A tryptophan, able both to pack against nonpolar side chains and to donate a hydrogen bond, is the most distinctive residue of this site on a DUF4376 domain-containing protein from Bacteroidales. It sits on a mostly helical surface among other hydrophobic and charged residues. The binder is a 94-residue minibinder with three helices.

Target sequence: MNKAIYTERKTLVKYDDNRYMAYLNEEVIEDYVPEVRDGEEAPEPVTGYAYTGTEPDGGTLIASGDMSRDSLINGIIRSRYSQTEEDAIKTHQIELFKNPDIAKAGDYEAEWEAFNAFRTEAIATVDRWLE

Starting binder sequence: SDAEVEAVLQLIADAIATGEERIEMIEDSDLSEETKEARIAVLEDFIEEAEELLAELEEVVESGDDGDSEIKDAAEDAETKLFNLNQKVVKALQ

Co-folded model of the target and the binder:
Amino acid sequence: MNKAIYTERKTLVKYDDNRYMAYLNEEVIEDYVPEVRDGEEAPEPVTGYAYTGTEPDGGTLIASGDMSRDSLINGIIRSRYSQTEEDAIKTHQIELFKNPDIAKAGDYEAEWEAFNAFRTEAIATVDRWLE
Amino acid sequence: SDAEVEAVLQLIADAIATGEERIEMIEDSDLSEETKEARIAVLEDFIEEAEELLAELEEVVESGDDGDSEIKDAAEDAETKLFNLNQKVVKALQ
Repeated sequence: MNKAIYTERKTLVKYDDNRYMAYLNEEVIEDYVPEVRDGEEAPEPVTGYAYTGTEPDGGTLIASGDMSRDSLINGIIRSRYSQTEEDAIKTHQIELFKNPDIAKAGDYEAEWEAFNAFRTEAIATVDRWLE
Repeated sequence: SDAEVEAVLQLIADAIATGEERIEMIEDSDLSEETKEARIAVLEDFIEEAEELLAELEEVVESGDDGDSEIKDAAEDAETKLFNLNQKVVKALQ
């Protein structure tokens, strides 16, 4: 994973016909001081925006053919979870409800919480981009 | 898809049936009256909430006013809510 810091918010940039470079995992840095050239005065601190992703610039490639809400949300989810992994997590929730005493109950609870949190954040991110 | 929505409707209905079966098992158990009442109350709250989810999703499907993407969004929302209700029950009865 690679982290990069910018002085303006980044959202997404078209990469090719089927992909976007998405800037995810935003962290706000309140007193960020950009590097300056030799002989220049240090600038006043500014708000920085850090992104963590798979690409050197802090971006993450997501599969989406367009900028529709559902396609972008799915693209973000698929960047971490395959459809098979999502289906397995949901099947485990069904099993857990039918039989709460299974040995893997804690693991199934944790994986649902992680998936649901990721999906919720993906929705919030896309809704912010498209507002 | 139509198949996705029908799967979620069935999922909610199955969860309600499971909740009802567990209430019957508790009623027939050797648990103290106090423990029975507490566990049944948790399951009755779950059933009431799940029945509301089912009715709401059925209404969206039947209205015909929403587009296909809106019906799909409603089904995904109901599924997420059901799994969160399931977790709430599992934690309360641990």

Every structure and outcome here is a prediction, with no measured affinity behind it. Each step mutates the binder and is compared with the parent, the best design up to that point.

Q: What does T80I+V89Y do in the binder's third helix?

A: Computed binding holds about level, so the parent stays. Thr80 packs on the target's Trp112 and hydrogen-bonds to its Arg119; isoleucine has no hydroxyl but packs against both. Tyr89 gives up valine's contact with target Phe97. Gains and losses may cancel.

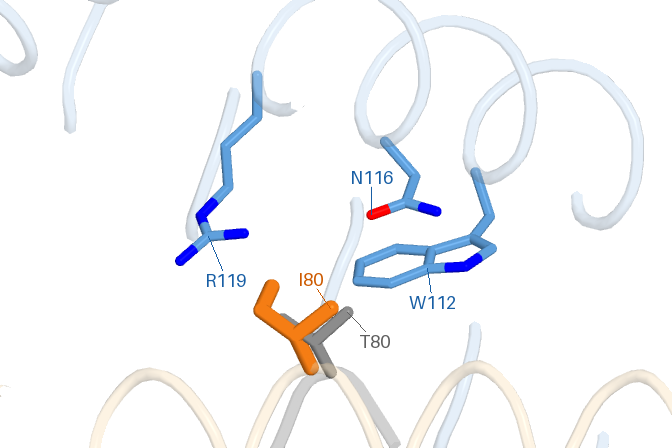
T80I beside target Trp112, Asn116 and Arg119, with the old side chain gray, the new one orange and the target's residues blue. These views use one predicted model apiece and draw its polar contacts as dashes; the text follows the consensus of the predictions, so the two can differ.

Q: How does V90E fare?

A: It comes out far behind in the prediction, which finds no reliable placement for the binder. Val90, in the third helix, rests against the target's Leu96, Phe97 and Pro100. Burying a carboxylate in that nonpolar patch is probably costly.

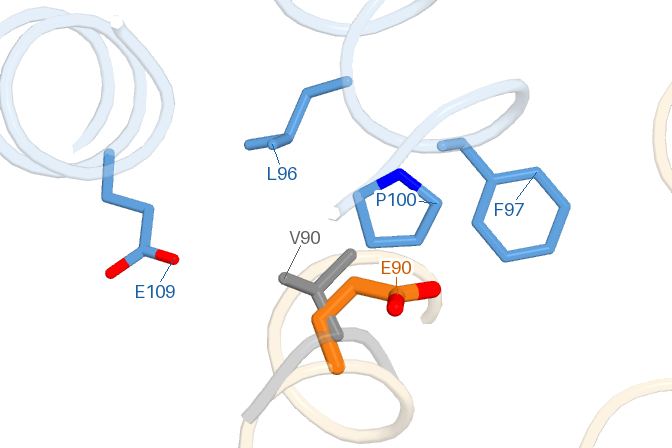
V90E, laid onto the parent's pose, with target Leu96, Phe97, Pro100 and Glu109.

Q: What about F46M, in the second helix?

A: The modelled interface is essentially unchanged, and the parent stands. Methionine packs on target Phe97 as phenylalanine does, while binder Arg22 picks up a hydrogen bond to the Phe97 backbone. A ring seems unnecessary at position 46.

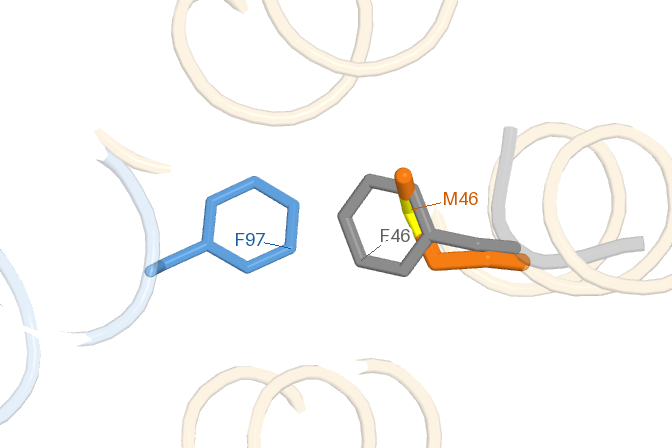
F46M with target Phe97.

Q: What follows from E76H+Q87M?

A: The pair draws level in the prediction and is not kept. Either residue at binder position 76 only grazes target Arg119. Gln87 brushes the target's Gln93, Glu109 and Trp112, whereas methionine packs on Glu109 and Trp112. Binder Phe83 loses touch with target Ile94, perhaps offsetting that.

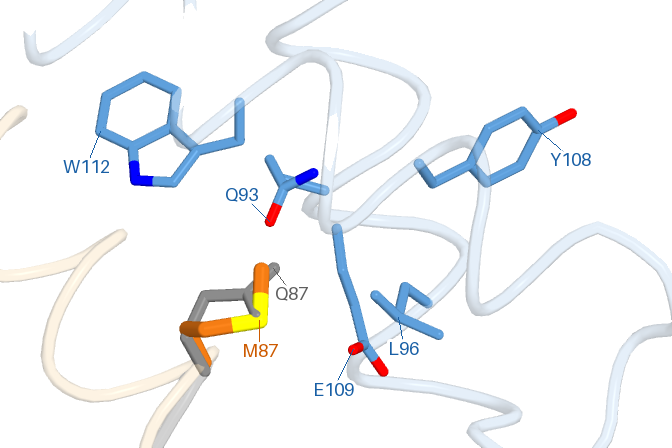
Q87M with target Gln93, Leu96, Tyr108, Glu109 and Trp112.

Q: What happens with L11F, in the first helix?

A: Computed binding goes down sharply. Both side chains pack on target Ile94, and binder Asn84 even gains packing on target Trp112, so the contacts do not explain the drop. The rigid ring may fit poorly in leucine's space.

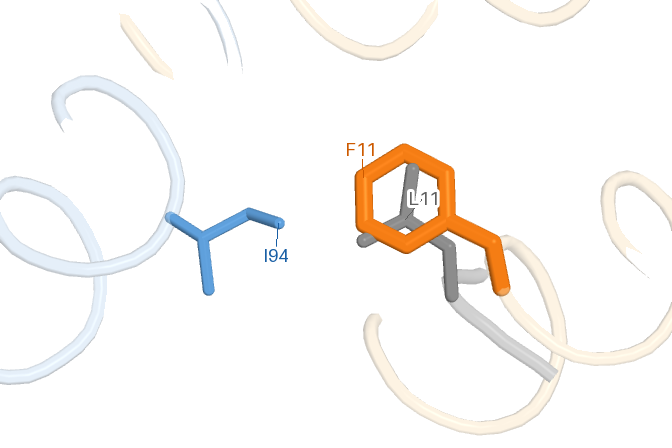
L11F with target Ile94.

Q: How does F46Y+N84E compare?

A: The modelled interface deteriorates. Tyr46 still packs on target Phe97, but Glu84 loses asparagine's hydrogen bond to target Trp112. New hydrogen bonds from binder Arg22 to the Phe97 backbone and from binder Ser69 to target Asp70 do not compensate. Position 84 is the likelier cause, though it is not isolated here.

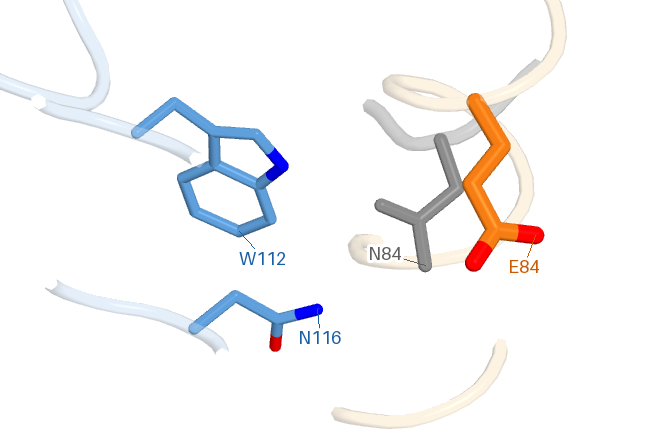
N84E with target Trp112 and Asn116.

Q: What does E79D change?

A: Computed binding falls steeply, and the complex can no longer be modelled with confidence. Glu79, in the third helix, both packs on target Lys90 and forms a salt bridge with it. Aspartate keeps the charge but is one carbon shorter, which suggests that reach matters.

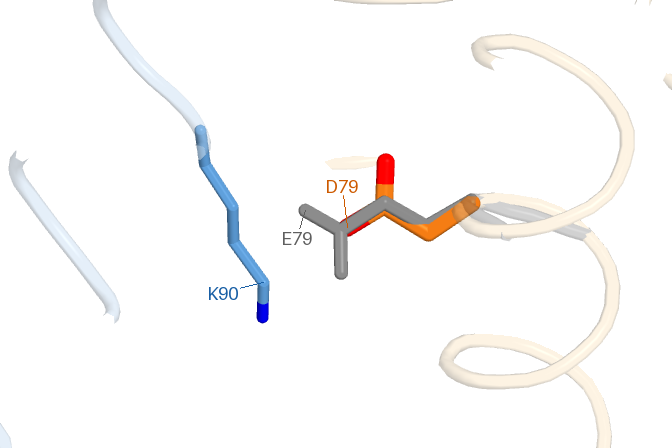
E79D, laid onto the parent's pose, with target Lys90.

Q: And Q87E?

A: This step comes out behind in the prediction. Neutral Gln87 makes only light contacts, while glutamate presses against target Glu113. Repulsion between the carboxylates is a plausible cause, consistent with uncharged methionine being tolerated earlier.

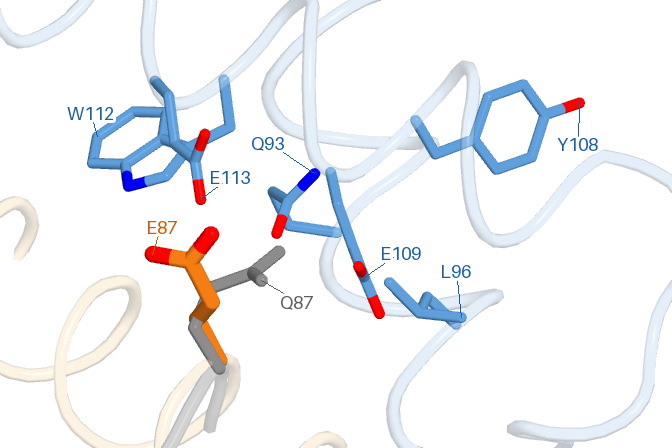
Q87E with target Gln93, Leu96, Tyr108, Glu109, Trp112 and Glu113.

Q: Where does R22V+V90L lead?

A: The modelled interface deteriorates severely, leaving no dependable pose. In the parent, Arg22 of the first helix packs on target Pro100, which Val90 also touches. Valine at 22 may fall short, or leucine at 90 may crowd the patch; this step cannot separate the two.

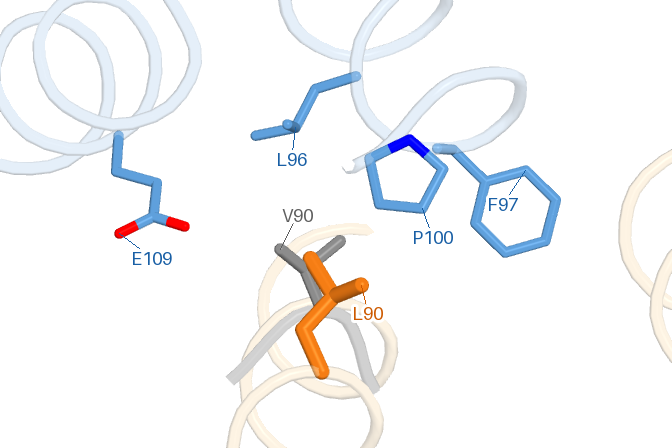
V90L with target Leu96, Phe97, Pro100 and Glu109.

Q: What is the effect of F83T?

A: Computed binding goes down heavily, and the binder's position becomes uncertain. Phe83 sits in the middle of the interface, against the target's Lys90, Gln93, Ile94 and Trp112. Small, polar threonine presumably leaves that pocket unfilled.

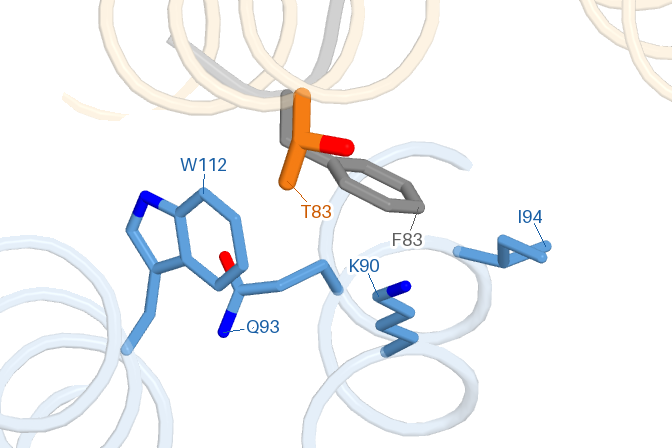
F83T with target Lys90, Gln93, Ile94 and Trp112.

Q: How does N86W turn out?

A: It falls behind the parent in the prediction. Asn86, in the third helix, packs on target Phe97; tryptophan keeps that and adds packing and a backbone hydrogen bond with target Leu96. However, binder Thr18 and Val89 lose Phe97 as Ala15 gains it, so the bulky ring seems to disturb its neighbours.

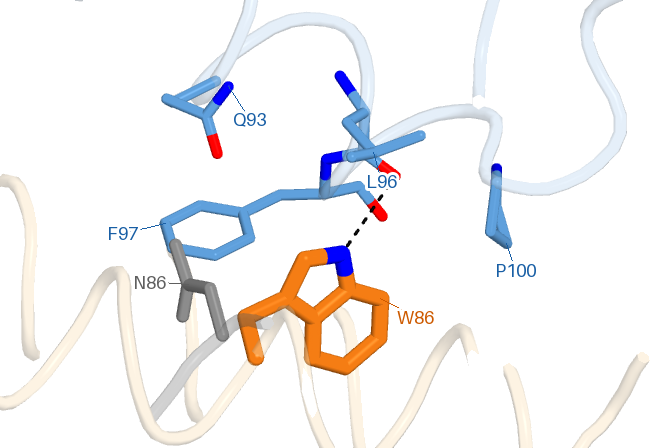
N86W with target Gln93, Leu96, Phe97 and Pro100.

Q: What comes of N84K?

A: Computed binding goes down. Lysine loses the hydrogen bond to target Trp112 and finds no lasting partner. The binder's Lys91 also loses target Glu113 and its Phe83 loses target Ile94, although its Glu79 gains a salt bridge with target Arg119 and its Asp73 moves away from target Asp70. As with glutamate, a longer, charged side chain seems a poor substitute for asparagine.

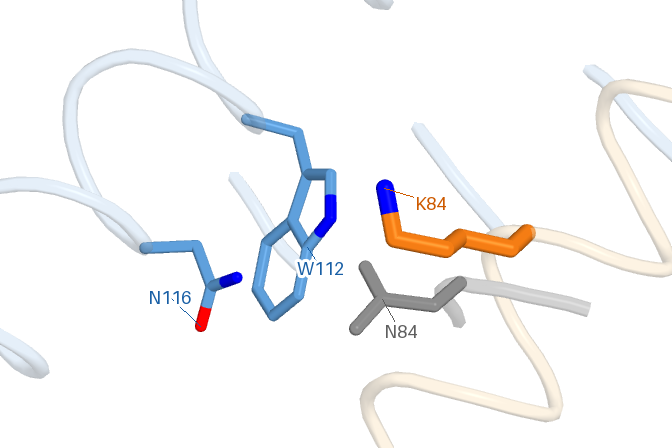
N84K with target Trp112 and Asn116.

Q: What does D77E+T80Y bring?

A: The modelled interface improves, and this design becomes the parent. Asp77 has no stable target contact, but the longer glutamate forms a salt bridge with target Arg119. Tyr80 trades threonine's hydrogen bond with Arg119 for one with target Glu86, and packs on the target's Lys90, Trp112, Phe115 and Arg119. Binder Val90 also gains contact with target Glu109. A ring tipped with a hydroxyl appears to suit this mixed surface, but neither mutation is tested alone.

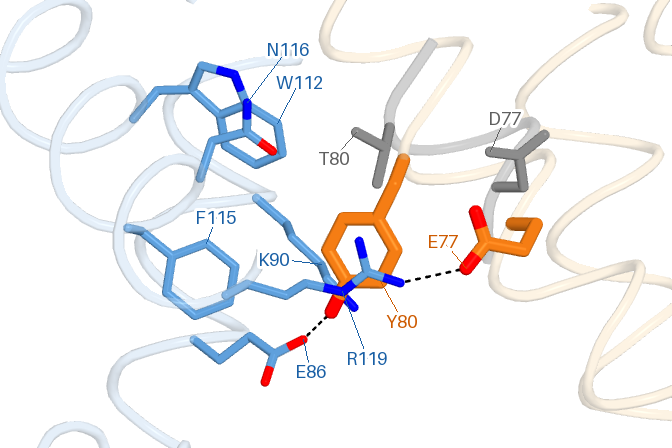
T80Y and D77E with target Glu86, Lys90, Trp112, Phe115, Asn116 and Arg119.

Q: What happens when F83W is made in this parent?

A: The variant comes out behind in the prediction. Tryptophan touches the same target residues as phenylalanine, but nearby contacts go: binder Glu79 stops packing on target Lys90, Asn84 loses its hydrogen bond to target Trp112, and Gln87 stops packing on target Glu109. The larger ring may push the surfaces apart.

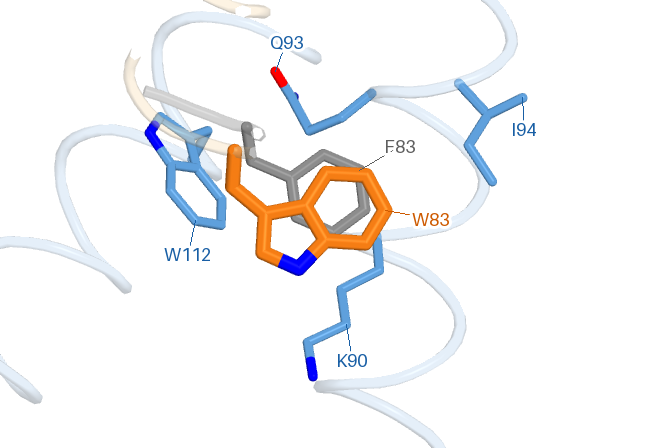
F83W with target Lys90, Gln93, Ile94 and Trp112.

Q: What is the result of N84R+K91E?

A: Computed binding drops a long way, and no trustworthy complex emerges. In the parent, Asn84 hydrogen-bonds to the target's Trp112 and Asn116, and Lys91 forms a salt bridge with its Glu113. Arginine probably disrupts the former, while glutamate would turn the latter into repulsion. Either could contribute.

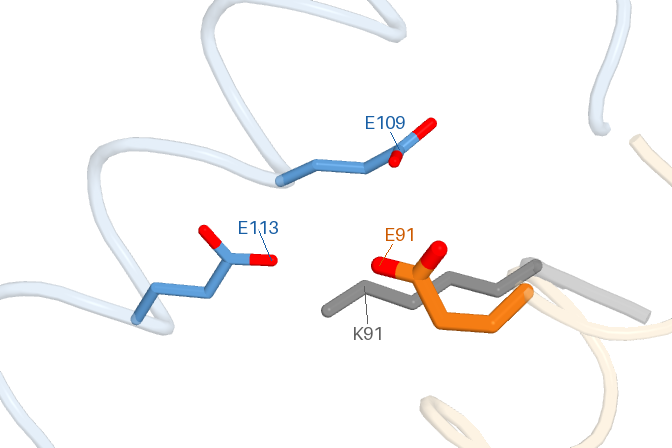
K91E, laid onto the parent's pose, with target Glu109 and Glu113.

Q: How about F83Y+K91E?

A: The modelled interface deteriorates badly, again without a settled pose. Tyrosine would bring a hydroxyl into the pocket between target Ile94 and Trp112, and Glu91 would face target Glu113. The charge reversal shared with the previous step is suspect, but it is never isolated.

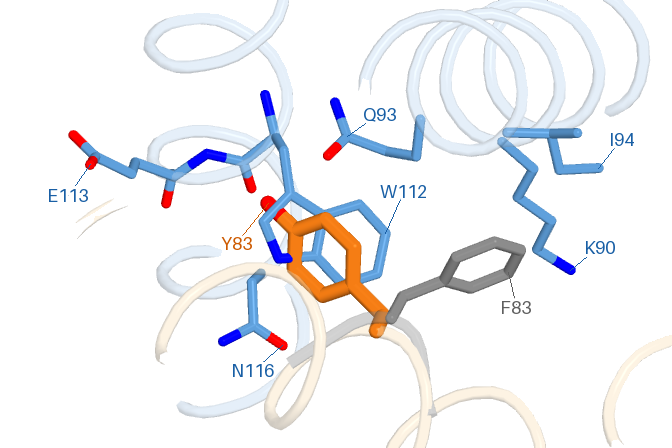
F83Y, laid onto the parent's pose, with target Lys90, Gln93, Ile94, Trp112, Glu113 and Asn116.

Q: What does N86M do?

A: Computed binding goes up, and the mutation is carried forward. Methionine keeps asparagine's packing on target Phe97 and extends to target Ile94, although binder Gln87 stops packing on target Glu109. A slim, flexible, nonpolar chain probably fills this space without the disturbance seen with tryptophan.

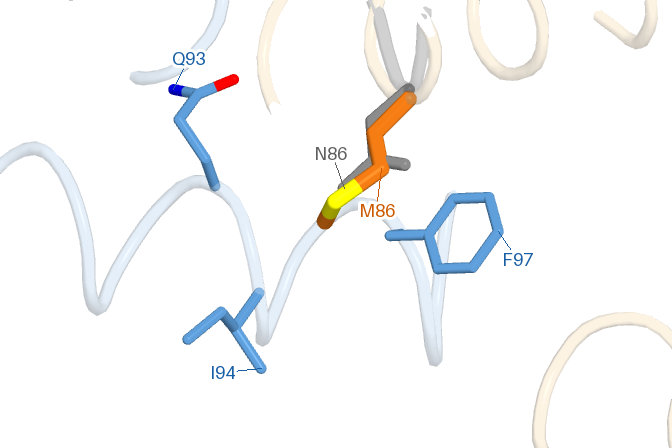
N86M with target Gln93, Ile94 and Phe97.

Q: How does D73S+E79H fare?

A: The pair comes out behind in the prediction and is dropped. Ser73 replaces a like-charge encounter with target Asp70 by a hydrogen bond, but binder Glu76 now approaches that aspartate. His79 still packs on target Lys90 without the salt bridge. That loss may outweigh the gain, though the two mutations are not separated.

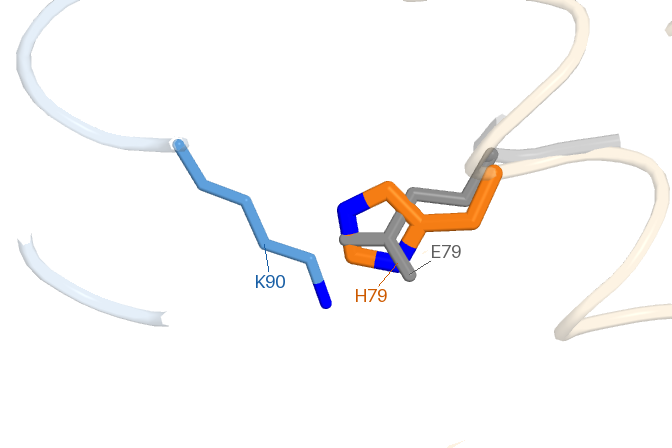
E79H with target Lys90.

The best design overall carries D77E+T80Y+N86M. It comes out far ahead of the start in the prediction, with a confidently modelled interface.

Final binder sequence: SDAEVEAVLQLIADAIATGEERIEMIEDSDLSEETKEARIAVLEDFIEEAEELLAELEEVVESGDDGDSEIKDAAEEAEYKLFNLMQKVVKALQ

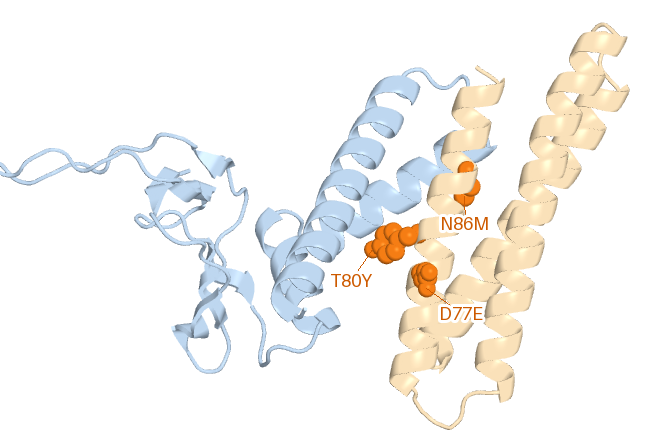
The final complex, with the target pale blue, the binder pale orange and the side chains that differ from the start as orange spheres.

The predictions favor a binder whose third helix covers the target's Ile94, Phe97 and Trp112 with side chains of well-matched size. These are phenylalanine at 83, where both smaller and larger residues fall behind, methionine at 86 and valine at 90. Tyrosine at 80 extends the packing and hydrogen-bonds to target Glu86. It arrives together with Glu77, whose salt bridge is not among the final model's contacts. From the other helices, Leu11 meets target Ile94, while Thr18, Arg22 and a phenylalanine or methionine at 46 gather around target Phe97.

Around this core, the predictions favor polar partners of suitable length and charge: binder Glu79 for target Lys90, Asn84 for target Trp112 and Asn116, and Lys91 for target Glu113. They disfavor acids at binder positions 87 and 90 and probably 91, long charged residues at 84, a shorter acid at 79, and oversized rings at 11, 83 and 86.